Scientist: Which surface does this minibinder cover on ribosomal protein uL18 from Dictyoglomus turgidum?

The target is: MIIKRSRKELRRIRHLRIRKKITGTPERPRLAVYKSLRYIYAQIIDDTKGHTLVAASSLEKELRSQLKSTKNIEAAKLVGEVIAKRALEKGIKRVVFDRGGFLYHGKVKALADSARAAGLEF

The starting binder is: GEEKSPHEELRELFIEILENEEYEEYEEEIYEFFLRFREEAEGKSEEEREIIAMRYIRRLMEFIERARQ

Colleague: It covers a sheet carrying target Y34, Y41 and T52, and the neighbouring target loop from S36 to Y39. Every structure and outcome here is computed, with no lab measurement. Each mutant is built on, and compared with, the best design so far, called the reference.

Scientist: Briefly, binder replacements I15→V + E19→Y and binding?

Colleague: They are predicted to impair it. The shorter binder V15 leaves target Y34, which binder Y19 now meets. The pose shifts, and binder E8 loses its salt bridge to target R19. Either replacement could be responsible.

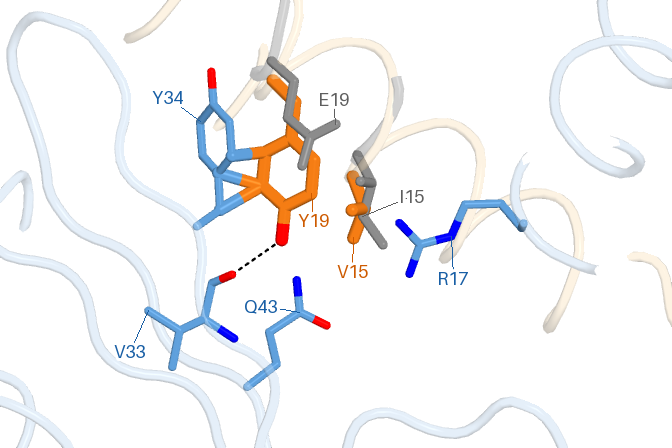
I15→V + E19→Y near target R17 and Y34, with the old binder overlaid on the new pose, old side chains gray, new ones orange and target residues blue. Throughout, dashed lines are the polar contacts of just the one model drawn; the discussion ignores those that don't recur across predictions.

Scientist: Is L18→Y + R49→E a gain or a loss?

Colleague: A predicted loss. Binder position 18 still rests against target Y41, and position 49 trades packing for a hydrogen bond with target H51. Polar links to target R19 and T52 disappear, which may contribute.

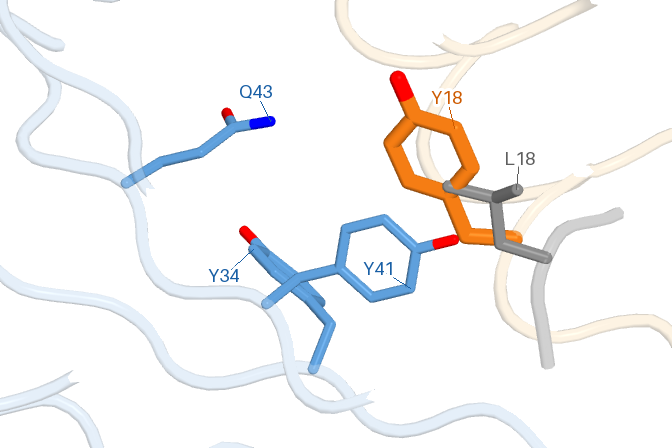
L18→Y near target Y34, Y41 and Q43.

Scientist: Does H7→E make a better or worse binder?

Colleague: A better one, as modelled, and it becomes the reference. Binder E7 keeps histidine's contacts with target G50 and H51 and adds a hydrogen bond to the target T52 backbone. A carboxylate readily accepts such bonds, plausibly explaining the gain.

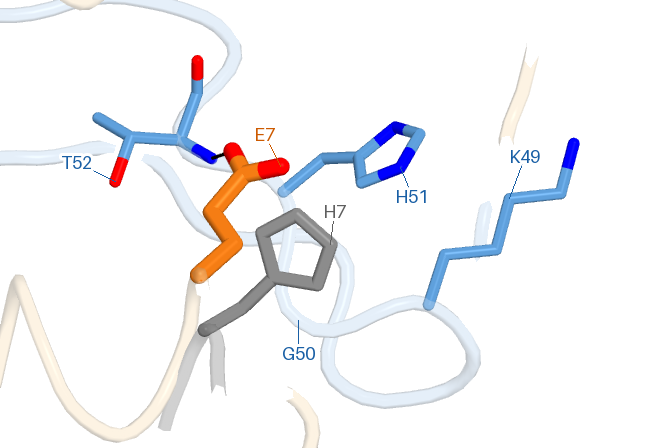
H7→E beside target G50, H51 and T52.

Scientist: Is E27→G + E46→K worth pursuing?

Colleague: No, predicted binding is far worse. Binder G27 gives up glutamate's contacts with target S36, R38, Y39 and Y41, while binder K46 loses the hydrogen bond to target H51. Glycine may also loosen the second helix, but the two effects cannot be separated.

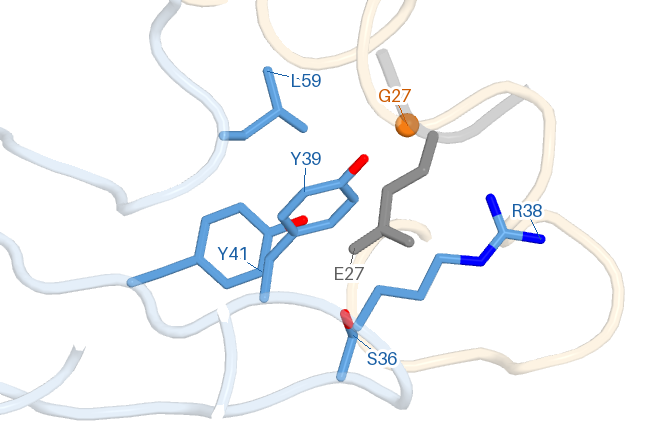
E27→G near target S36, R38, Y39 and Y41.

Scientist: What does N20→Y do to binding?

Colleague: It impairs it in the prediction. This binder loop residue only grazes target K8, and tyrosine finds no lasting partner. The contacts don't explain the decline.

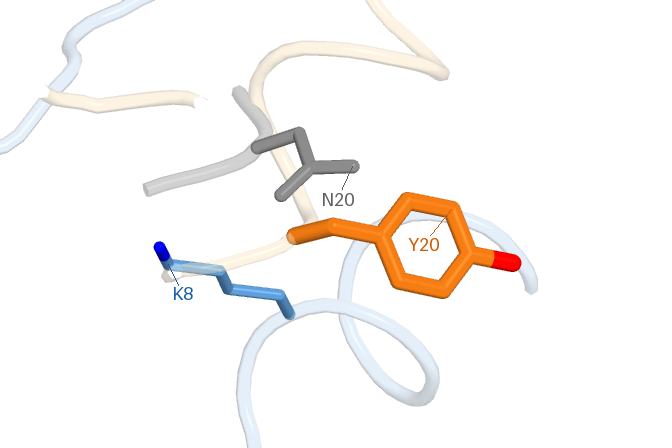
N20→Y near target K8.

Scientist: E27→A, gain or loss?

Colleague: A computed gain, and the new reference. Binder A27 stays against target Y39, though the hydrogen bonds to target S36 and Y41 and the salt bridge to target R38 go. Binder E24 now engages target S36 and L37. Perhaps a small, helix-friendly residue lets that loop settle against the binder.

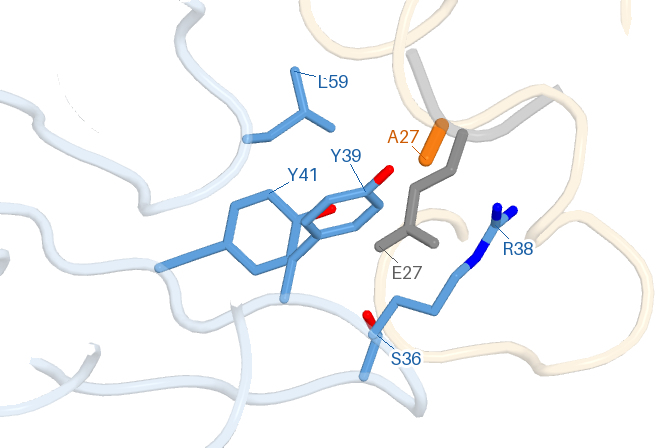
E27→A near target S36, R38, Y39 and Y41.

Scientist: Is the binder better or worse with S5→T + F14→Y?

Colleague: Neither; predicted binding is comparable, so the reference stands. Binder T5, like serine, only brushes target K49. Binder Y14 just reaches target Y41 and Q43, where phenylalanine has no consistent contact.

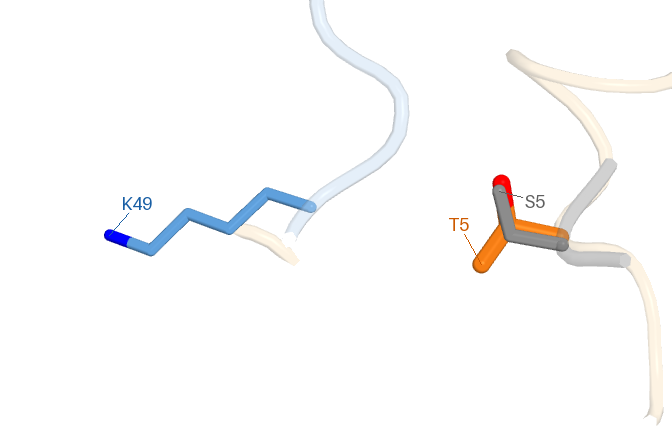
S5→T near target K49.

Scientist: Does F34→Y merit pursuing?

Colleague: No, it is expected to bind worse. Binder F34, in the second helix, lies against target Q43, T52 and A55. Tyrosine hydrogen-bonds to T52 but leaves the other two, suggesting that the hydroxyl costs more in fit than it returns.

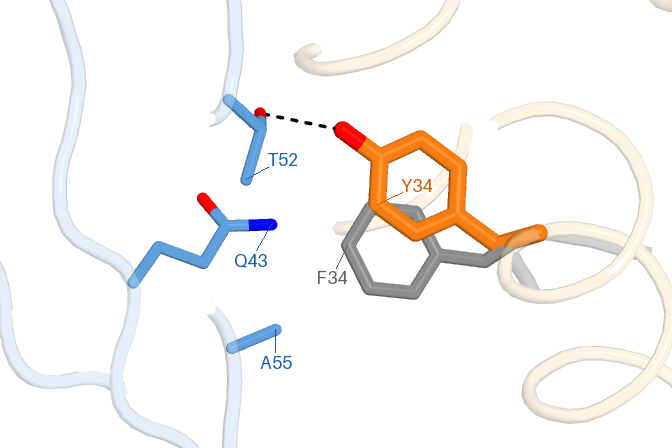
F34→Y beside target Q43, T52 and A55.

Scientist: Briefly, L18→I + E25→D?

Colleague: They improve predicted binding, and both carry forward. Binder I18 keeps leucine's contact with target Y41, now joined by binder F14. In the binder loop, D25 forms a salt bridge to target R38 that the longer glutamate lacks. Either change might supply the benefit.

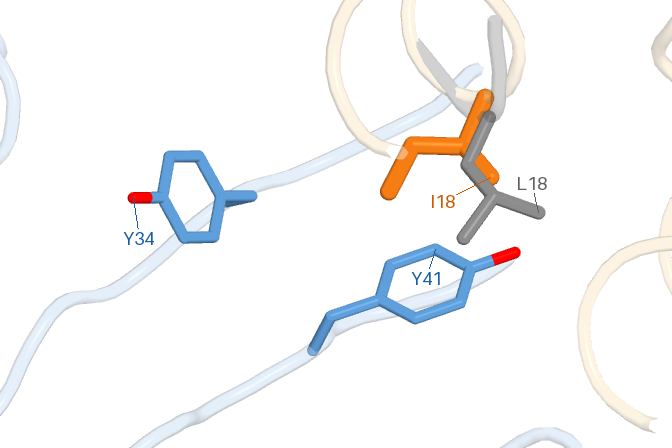
L18→I near target Y34 and Y41.

Scientist: Would you call I15→V + A27→H a gain or a loss?

Colleague: A loss, by the prediction. Binder position 15 still touches target Y34, and position 27 keeps target Y39 while adding a hydrogen bond to target Y41. Binder R11 bonds to target Y34 but approaches target R19, a possible repulsion.

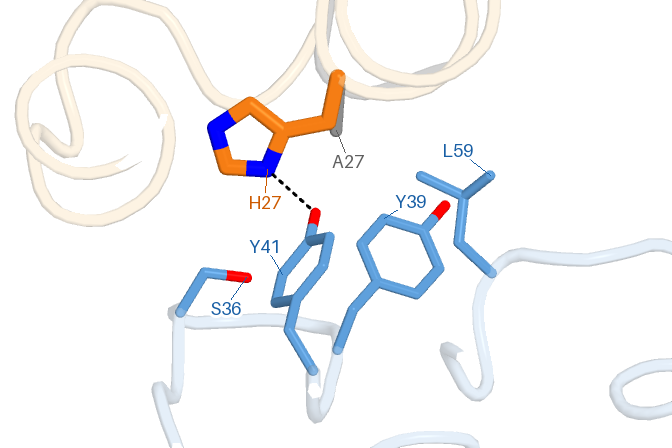
A27→H near target Y39 and Y41.

Scientist: Better or worse with binder R38→L?

Colleague: Neither, as modelled, so it is not kept. Leucine retains target T52 but loses target V54 and the hydrogen bond to the target L53 backbone. Removing a positive charge near target K90 may offset that.

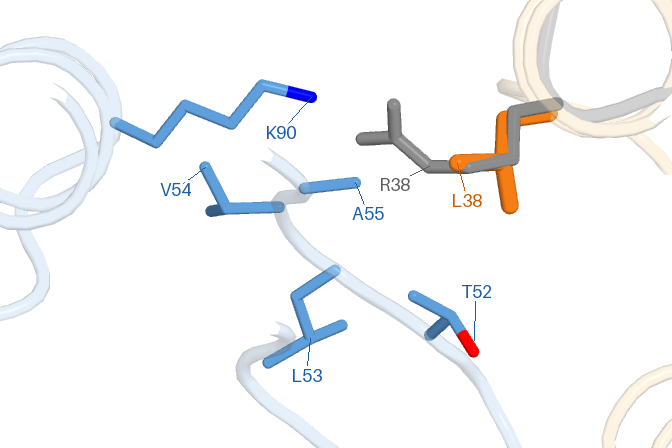
Binder R38→L near target T52, L53, V54 and K90.

Scientist: Is E39→A worth taking further?

Colleague: Not for binding, which is predicted to stay about the same. Neither side chain at this second-helix position holds a target contact.

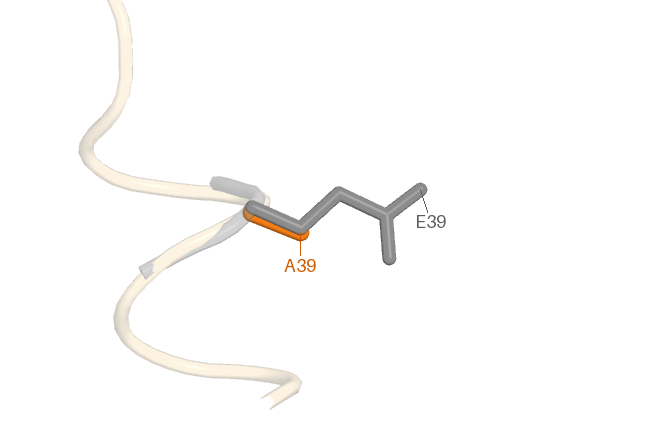
E39→A, with no target residue close enough to draw.

Scientist: E24→Q and binding?

Colleague: It greatly impairs predicted binding. Binder Q24 still bonds to target S36 and touches target L37 and R38, but loses the hydrogen bonds to their backbone. Those backbone NH groups probably favor a charged carboxylate, whose oxygens both accept bonds, over a neutral amide.

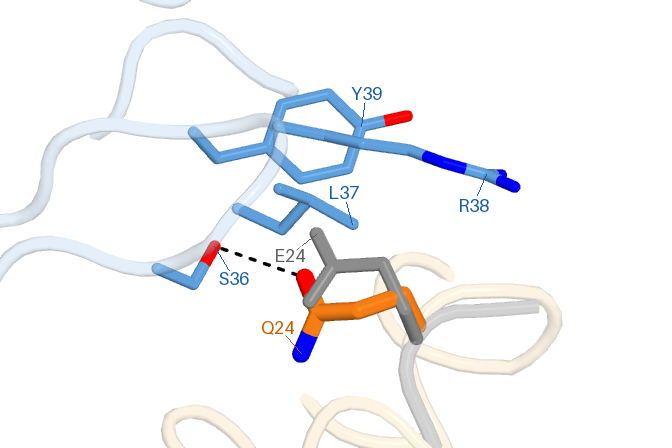
E24→Q beside target S36, L37 and R38.

Scientist: Is A27→H alone a gain or a loss?

Colleague: A modelled loss. Histidine keeps target Y39 and adds a hydrogen bond to target Y41, yet that does not pay. As with glutamate, bulk may be the problem.

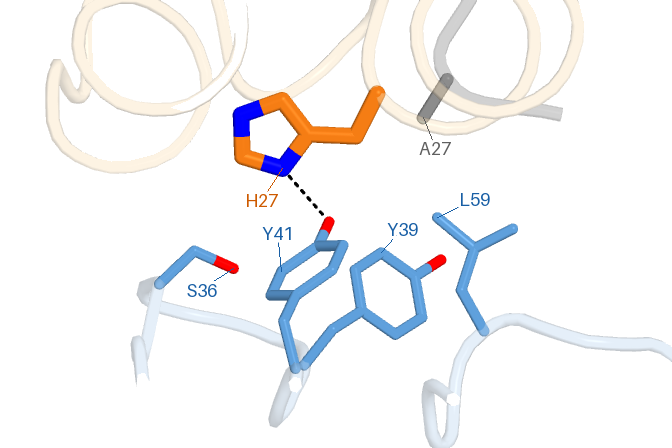
A27→H near target S36, Y39, Y41 and L59.

Scientist: Does F14→Y + A27→H give a better or worse binder?

Colleague: A worse one in the prediction. Binder Y14 meets target Y41 more lightly than phenylalanine, and binder H27 touches target Y39 without bonding to Y41. Histidine hurts on its own, so tyrosine need not be to blame.

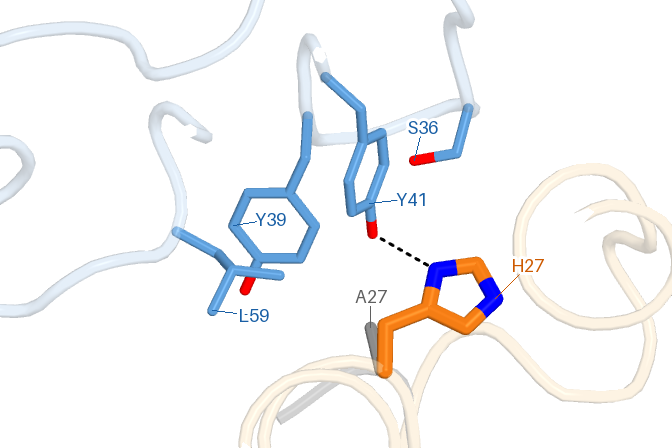
A27→H beside target Y39 and Y41.

Scientist: Is F14→Y + E19→Q worth pursuing?

Colleague: Yes, it is predicted to bind better and becomes the reference. Binder Y14 again only skims target Y41 and Q43. Binder position 19 exchanges polar links to target K8 and R11 for packing against target Y34, while binder E16 gains a salt bridge to target R12. Those new contacts may help, though neither replacement is isolated.

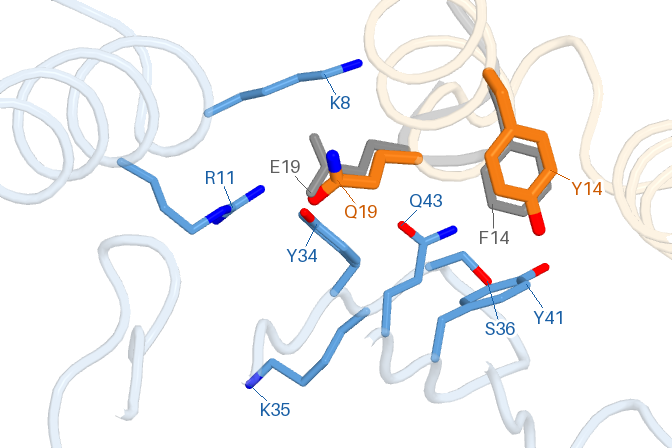
F14→Y + E19→Q near target K8, R11, Y34, Y41 and Q43.

Scientist: What does Y31→F do to binding?

Colleague: It impairs it severely, as computed. Binder Y31 nestles among target Y41, S57, L59 and E60, hydrogen-bonding to E60. Phenylalanine lacks only the hydroxyl, so that bond probably matters, but the mutant cannot be placed reliably and its contacts are unknown.

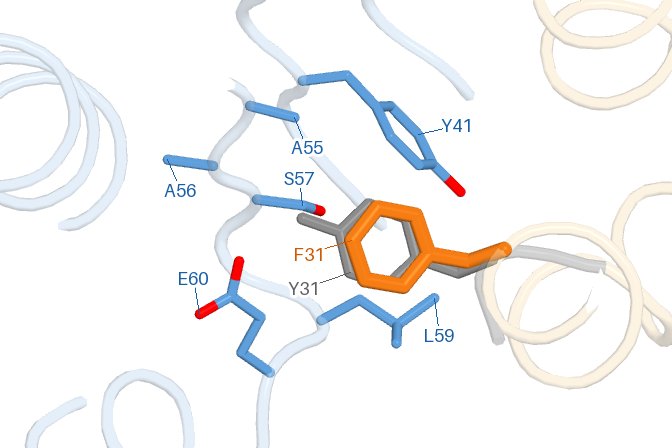
Y31→F overlaid on the earlier design's pose, near target Y41, S57, L59 and E60.

Scientist: Which design comes out best overall?

Colleague: The one carrying H7→E + F14→Y + L18→I + E19→Q + E25→D + E27→A. It is predicted to bind far better than the start, with a confidently modelled interface.

Its sequence is: GEEKSPEEELRELYIEIIQNEEYEDYAEEIYEFFLRFREEAEGKSEEEREIIAMRYIRRLMEFIERARQ

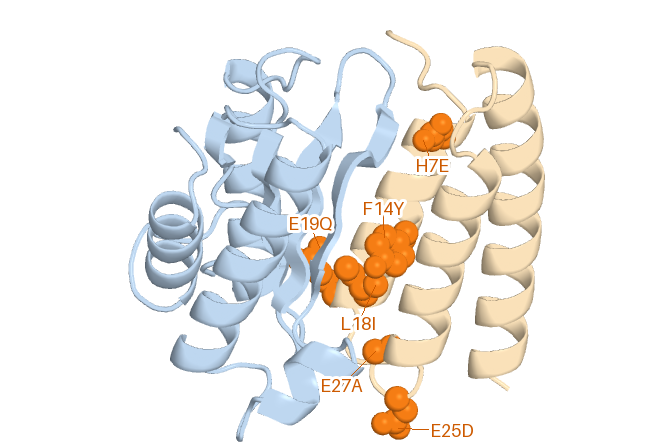
The final complex, with the target pale blue, the binder pale orange and side chains that differ from the start as orange spheres.

Scientist: What does this target want from a binder?

Colleague: The predictions most strongly favor glutamate at binder position 24, facing the backbone of target L37 and R38, and tyrosine at 31, reaching target E60. They also favor glutamate at 7 beside target H51, alanine at 27 against target Y39, and phenylalanine at 34 over target T52.

With support only from paired replacements, they favor binder I15 and Q19 against target Y34, hydrophobic binder I18 against target Y41, and acidic binder D25 opposite target R38.

They disfavor neutralizing binder position 24, removing the hydroxyl at 31, enlarging 27, or putting tyrosine at 20 or 34. At 27 and 34, fit appears to count for more than an extra hydrogen bond.